# Mutating a minibinder against ClpS

The target is the bacterial ATP-dependent Clp protease adaptor ClpS.

Target sequence: MARGRMDGMTERPEGQTGPRKSGPRVDRPWKVILYNDDVHKFEDVVRQVRKATGFSLLRAMEITYVAHNVGEAVVYEGAFIDCVQVADELRKAGLSARIFG

Starting minibinder: MSREQLEKAKKLFRELYKKKEKATSESQRLAVLRKFVKEAEENGFSDEMIIFLFEEIIKVIKKKR

Modelled complex:
């Protein structure tokens, strides 16, 4: 009984609760970039970004505003297959989108 | 949403945009957008109405003459 305690180093294993980082992040997610065009109305682009991503109104409006003012914006970051789906939806709407990774 | 609420939102956004010219900060443009959306949502505006109002405000701002 007592021998095991002295031997086992009763220090806690790492089993803590709450927010935790499970190790280093080494990979880079893929990105979908939306480019500005002067053909589509702001409202239409916001609608298409929301449809493609499922993002909130505010986030989609921010993305659209950045694309309009800067010339391009990151619409989505994540797994390649999800980026393909997002870019495909945007392109079907006639918007200019590219995947980078 | 009433017509008076709509004009109040337009007035607020235009006033903040005018101040942007004096402050000359790109982050301030995004702050104006965030504030507008936040206030419109708090006043019960629908998503479609918020987008429509913002587009109308942008048209006024882009119209240079």
């Amino acid at each position: 009984m007592a021998r095991g305690r002295m031997d086992g180093m009763t220090e806690r294993p790492e089993g803590q609760t709450g927010p935790r980082k499970s190790g280093p992040r080494v990979d880079r997610p893929w990105k979908v970039i939306l480019y500005n065009d002067d053909v589509h109305k702001f409202e239409d682009v916001v609608r298409q970004v929301r449809k493609a991503t499922g993002f909130s109104l505010l986030r989609a409006m921010e993305i659209t505003y950045v694309a309009h003012n800067v010339g391009e914006a990151v619409v989505y970051e994540g797994a390649f297959i999800d980026c393909v789906q997002v870019a495909d939806e945007l392109r079907k709407a006639g918007l200019s989108a590219r995947i980078f990774g | 949403m009433s017509r008076e609420q709509l004009e109040k939102a337009k007035k607020l956004f235009r006033e903040l945009y005018k101040k942007k010219e004096k402050a000359t900060s790109e982050s301030q443009r995004l702050a104006v957008l965030r504030k507008f959306v936040k206030e419109a949502e708090e006043n019960g505006f629908s998503d479609e109405m918020i987008i429509f109002l913002f587009e109308e405000i942008i048209k006024v701002i882009k119209k240079k003459r």

All structures and binding effects described here are inferred by computation, not observed in experiments.

## Helix 3 and the rim of the interface

The first candidate, I50V+E55D+I58L, is predicted to be neutral. In helix 3 of the starting binder, I50 lies against the target's L57 and M61, while E55 and I58 both meet the target's F42. All three mutations preserve the side chain's chemical class, but the variant cannot be placed reliably on the target, so their individual effects are unknown. The starting design remains the running best.

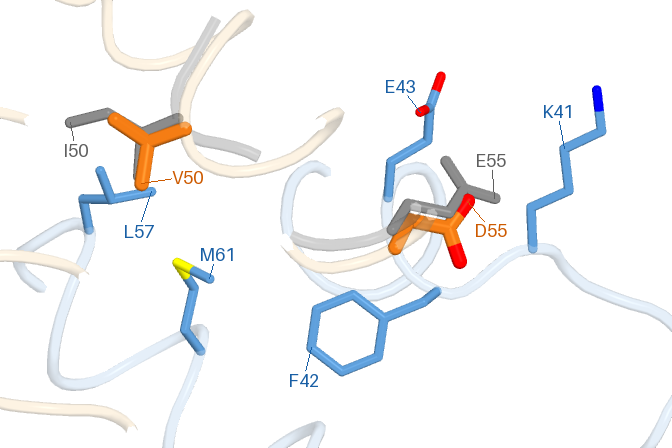
I50V and E55D near the target's F42, E43, L57 and M61, with old side chains in gray, new ones in orange and target residues in blue. The close-ups each come from a single predicted structure, whose polar contacts are dashed; only those that persist from model to model count as bonds in the text.

With K62Q, predicted affinity holds about level. The binder's K62, further along helix 3, rests against the target's H68, and glutamine offers a polar side chain without the charge. The variant's pose is too uncertain to show whether that contact survives. Lysine stays.

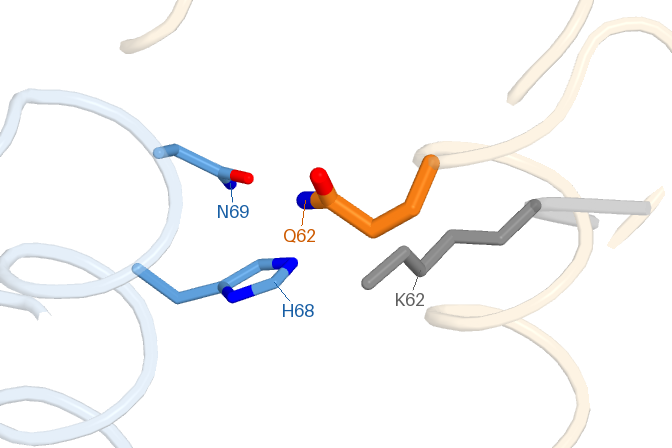
K62Q, laid onto the earlier design's pose, beside the target's H68 and N69.

E55R leaves computed binding essentially unchanged. The binder's E55 touches the target's F42 but also puts a negative charge close to the target's E43. Arginine turns that repulsion into a salt bridge while giving up the F42 contact. The gain and loss may cancel, a reminder that a new ion pair does not guarantee a better design. The mutation is not kept.

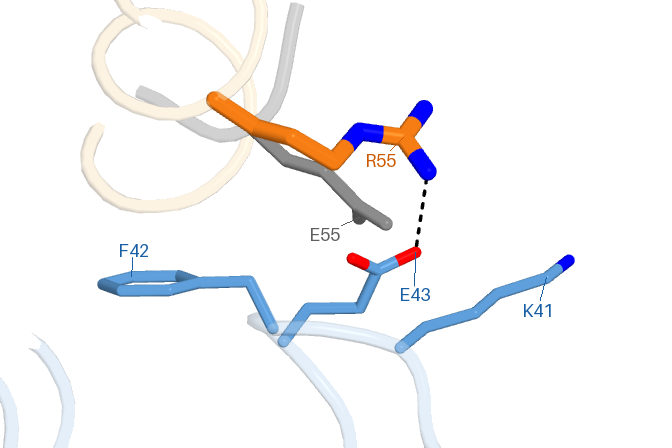
E55R with the target's K41, F42 and E43.

L30A is predicted to be deleterious. The binder's L30, in helix 2, only grazes the target's Y65 and V66, and the alanine variant has no dependable pose. Leucine may provide useful hydrophobic cover at the rim, although so light a contact hardly explains the result. L30 is retained.

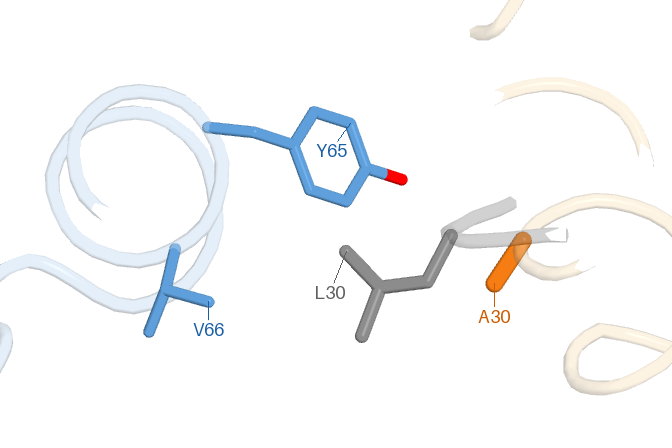
L30A next to the target's Y65 and V66.

E55S makes the modelled interaction much stronger. Serine keeps the contact with the target's F42, removes the charge clash with the target's E43, and both packs against and hydrogen-bonds to that glutamate. Arginine also removed the clash, with no net benefit, so the likely advantage is a small polar group that suits both neighbors at once. This candidate becomes the running best.

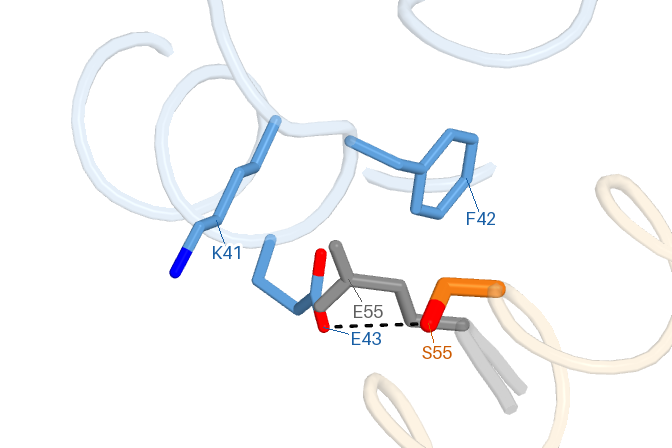
E55S with the target's K41, F42 and E43.

## Helix 2 along the target's L57 to E62

On the new running best, E41Q is predicted to be neutral. The binder's E41 just brushes the target's L57, and glutamine does the same. The charge at this peripheral position seems to matter little, and the mutation is not carried forward.

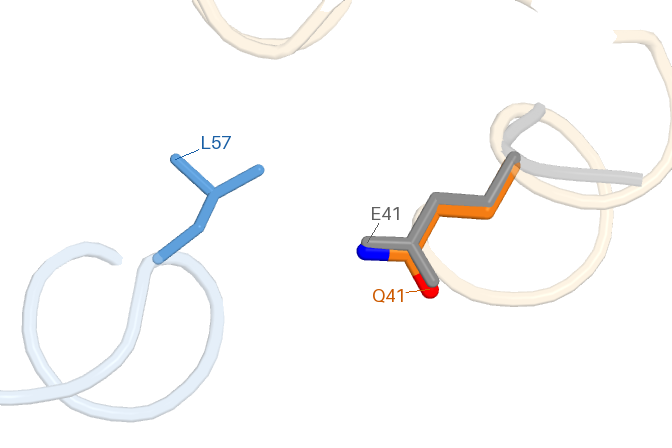
E41Q near the target's L57.

Predicted affinity falls with V37I. The binder's V37 sits against the target's L58 and M61, and isoleucine reaches the same residues. The contacts give no explanation for the drop, though the extra carbon may crowd a space that valine already fills. Valine stays.

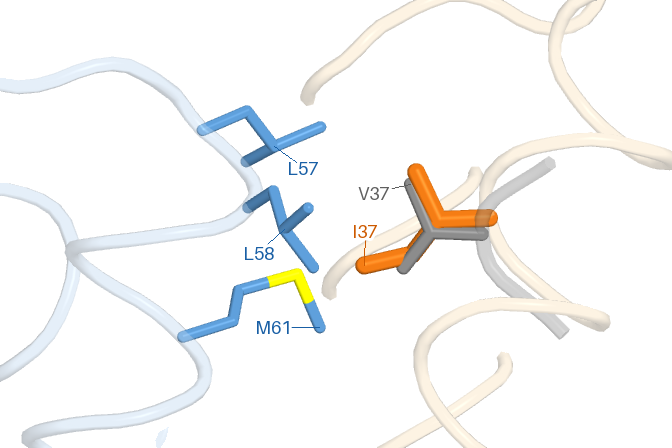
V37I against the target's L57, L58 and M61.

Under R34K, the modelled interface deteriorates sharply. The binder's R34 lies along the target's L58 and forms a salt bridge with the target's E62. Lysine keeps both interactions and also packs on that glutamate, but the binder's L30 loses contact with the target's V66. These differences look small for so large an effect. Arginine's longer reach and flat, hydrogen-bonding guanidinium group may hold helix 2 in a better position, and R34 is retained.

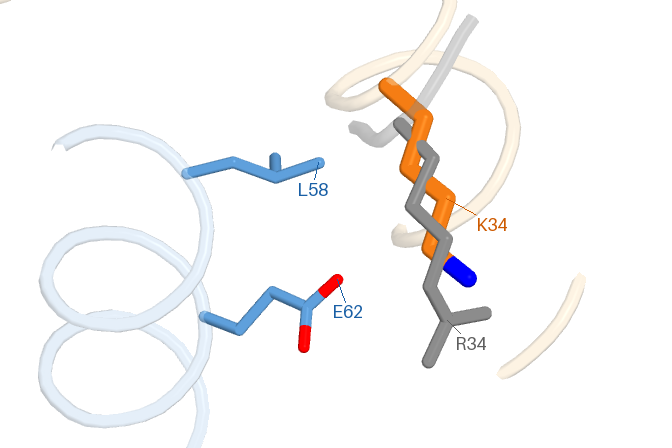
R34K with the target's L58 and E62.

Computed binding goes down with L33D. The binder's L33 nestles among the target's M61, E62 and Y65, whereas aspartate touches only E62 and brings a like charge close to it. The binder's R34 also loses its salt bridge, its V37 leaves the target's M61, and its L30 leaves the target's V66. A charge in this hydrophobic position apparently unsettles the surrounding face of the helix. The running best is unchanged.

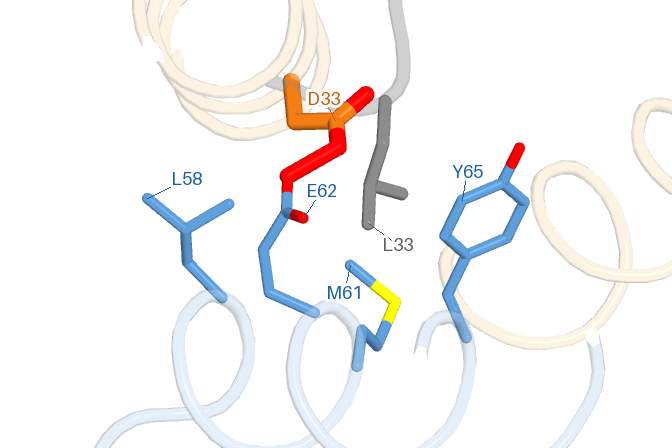
L33D among the target's L58, M61, E62 and Y65.

## The target's hydrophobic patch and its charged border

F52R has no appreciable effect on predicted affinity. The binder's F52, in helix 3, makes only glancing contact with the target's E43. Arginine instead comes near the target's R47, which shares its charge, yet there is no evident penalty. The position is probably exposed enough to tolerate very different side chains. The mutation is not adopted.

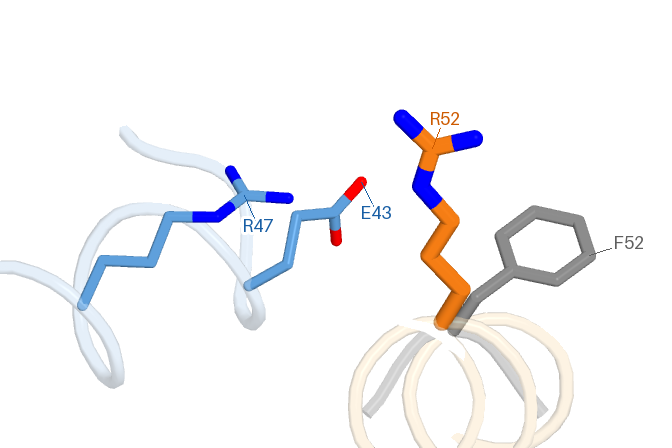
F52R near the target's E43 and R47.

F52W+F54M+I58V is predicted to be strongly deleterious. Tryptophan at binder position 52 finds no lasting contact. In the running best, the binder's F54 spans the target's F42, M61 and Y65, and its I58 meets the target's F42, Y65 and H68. Methionine and valine each lose Y65 while keeping the other partners, and the binder's K20 comes off that tyrosine too. Uncovering the ring is a plausible cause, but no single mutation can be blamed. All three are dropped.

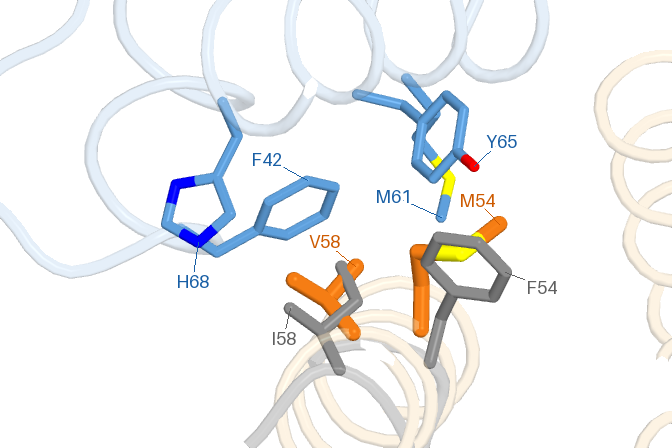
F54M and I58V with the target's F42, M61, Y65 and H68.

The modelled interaction gets far weaker with R34K+I51V+S55K. Beforehand, the binder's R34 pairs with the target's E62, its I51 packs against the target's E43, V46 and L57, and its S55 hydrogen-bonds to E43. Afterwards, no trustworthy pose emerges. R34K alone already carries a large predicted penalty, so this result says little about the shorter valine or the longer lysine at 55. The running best stands.

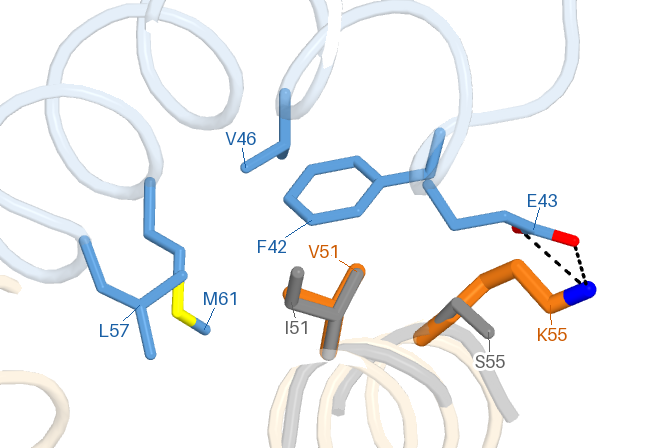
I51V and S55K with the target's F42, E43, V46, L57 and M61.

For V37Y+F52H+F54M, predicted affinity falls. Tyrosine at binder position 37 trades the target's M61 for its L57 while keeping its L58, and histidine at 52 has no stable partner. Methionine at 54 again fails to reach the target's Y65. The binder's L30 now packs on that tyrosine and its R34 on the target's E62, evidently without making up the difference. The result fits a preference for valine at 37 and phenylalanine at 54, though it isolates neither. None of these mutations is kept.

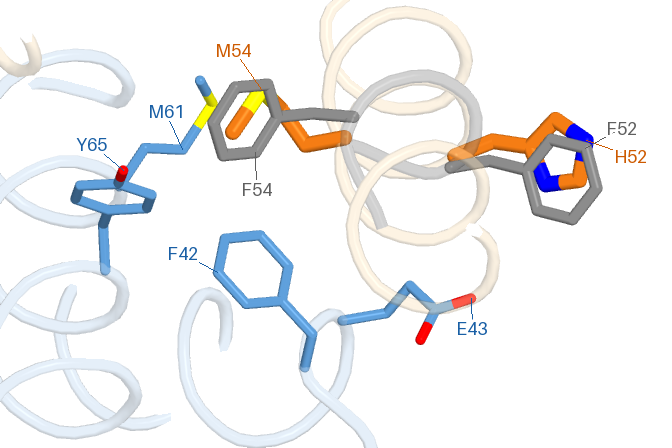
F54M and F52H with the target's F42, E43, M61 and Y65.

E48Y leaves the modelled interaction about as strong as before. The binder's E48 forms a salt bridge with the target's R47, while tyrosine makes no consistent contact. The binder's K62 also slips off the target's H68. Both interactions seem dispensable, perhaps because water competes effectively for charged groups at the edge of an interface. Glutamate stays.

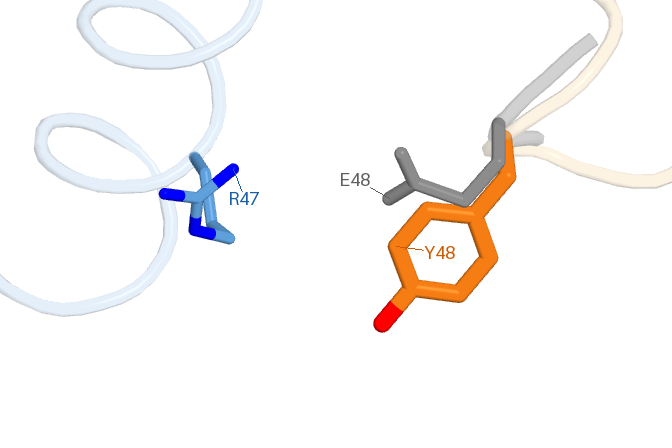
E48Y beside the target's R47.

Computed binding goes down steeply with I50F. The binder's I50 fits against the target's L57 and M61, and with phenylalanine there the complex can no longer be modelled with confidence. Both side chains are hydrophobic, so shape is the likely problem: a broad, rigid ring may not fit where isoleucine does. I50 is retained.

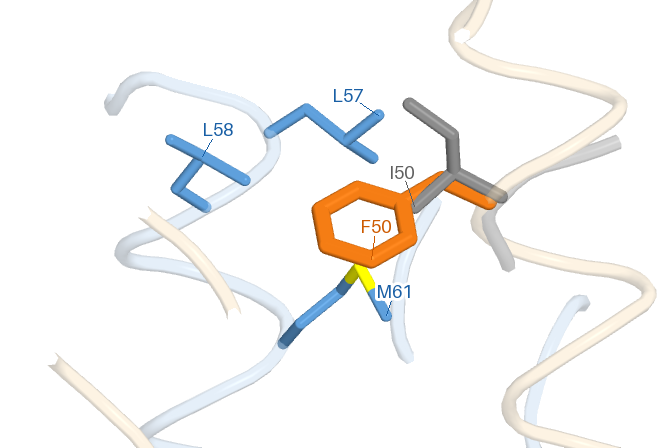
I50F with the target's L57, L58 and M61.

With R29K+D47K+I58V, the modelled interface deteriorates greatly. Lysine at binder position 29 still lies on the target's Y65, as arginine did. Reversing the charge of the binder's D47 preserves its contact with the target's L57 but breaks its salt bridge to the target's R50. Valine at binder position 58 once more falls short of Y65. Either loss could matter, and this candidate cannot separate them. It is set aside.

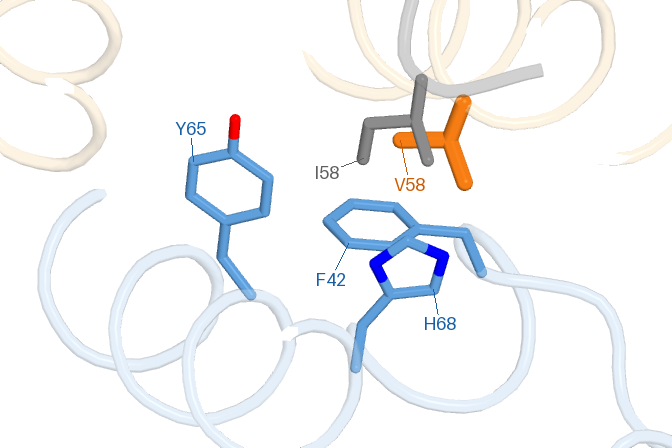
I58V with the target's F42, Y65 and H68.

## Around the target's Y65 and N69

E26L is predicted to be beneficial. The binder's E26, in helix 2, hydrogen-bonds to the target's N69, and leucine packs against that residue instead. The binder's R29 takes over the hydrogen bond, its R34 gains packing on the target's E62, and its K62 leaves the target's H68. The design probably profits from adding nonpolar contact while N69 still has a polar partner. E26L joins E55S in the running best.

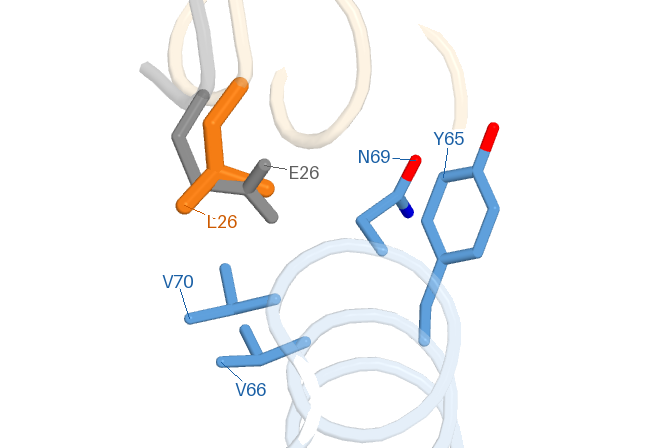
E26L near the target's Y65, V66, N69 and V70.

I58R weakens the modelled interaction. Arginine at this helix 3 position retains isoleucine's contacts with the target's F42 and Y65 but loses the one with H68. The binder's L26 shifts from the target's N69 to Y65, its R29 loses the hydrogen bond to N69, and its K20 no longer packs on Y65. A long, charged side chain seems to suit this aromatic pocket less well than a compact hydrophobic one. Isoleucine stays.

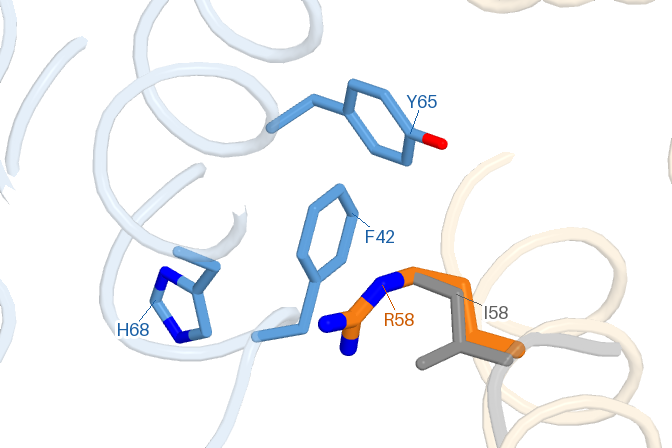
I58R among the target's F42, Y65 and H68.

Predicted affinity rises substantially with K20M+S27E+F52K. In helix 1, the binder's K20 both packs on and hydrogen-bonds to the target's Y65, and methionine keeps only the packing. Position 27 has no steady partner before or after, and lysine at 52 merely skims the target's E43. The binder's L26 now also covers the target's Y65 and V66. Meanwhile, its R29 loses the hydrogen bond to N69, its L33 leaves Y65, and its R34 gives up packing on E62 while keeping the salt bridge. A more hydrophobic setting for Y65 may explain the gain, but the credit cannot be assigned to any one mutation. All three are carried forward.

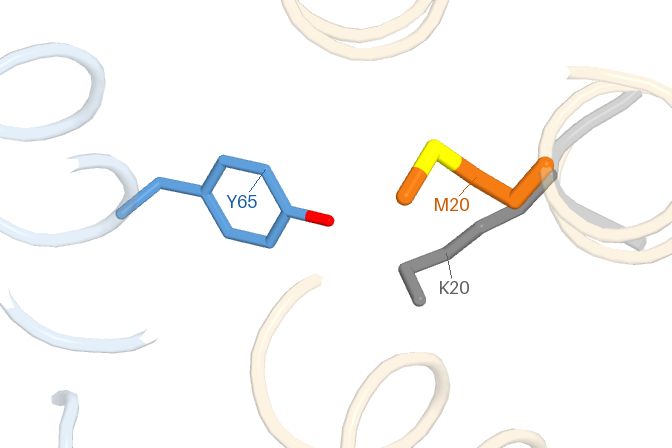
K20M beside the target's Y65.

## What ClpS wants from a binder

The overall best design carries K20M+E26L+S27E+F52K+E55S. Its interface is modelled with confidence, and its predicted binding is far stronger than that of the starting design.

Final minibinder: MSREQLEKAKKLFRELYKKMEKATSLEQRLAVLRKFVKEAEENGFSDEMIIKLFSEIIKVIKKKR

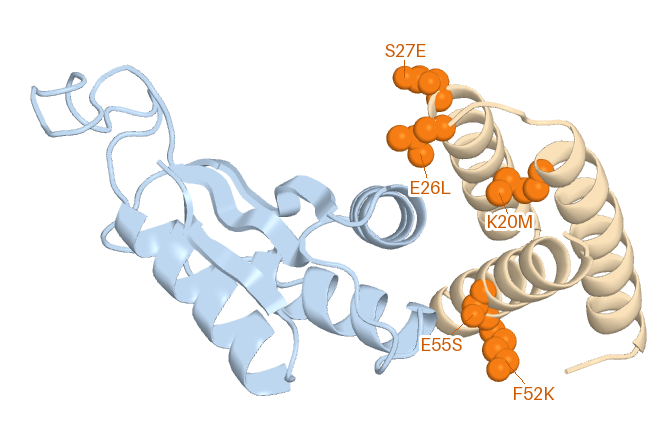
The final complex, with the target in pale blue, the binder in pale orange and side chains that differ from the start as orange spheres.

The predictions favor closely fitted hydrophobic side chains over the target's F42, L57, L58, M61 and Y65. The binder supplies these through L33 and V37 in helix 2 and I50, F54 and I58 in helix 3, with I51 alongside, although F54 and I51 are only ever changed in combinations. Around the target's Y65, V66 and N69, the favored arrangement is more nonpolar cover from the binder's L26 and L30, accompanied by M20 and the long side chain of R29.

At the polar border, the predictions favor the small, uncharged serine at binder position 55, between the target's F42 and E43, and arginine rather than lysine at 34, facing the target's E62. An acidic residue at binder position 47 complements the target's R50, though its contribution is not isolated. Binder positions 41, 48, 52 and 62 appear tolerant of the single substitutions tried.

The changes to avoid, by these predictions, are added bulk at binder positions 37 and 50, a charge at 33 or 58, and trimming L30 to alanine. Replacements at 54 and 58 that lose touch with the target's Y65 also appear only in candidates with weaker computed binding.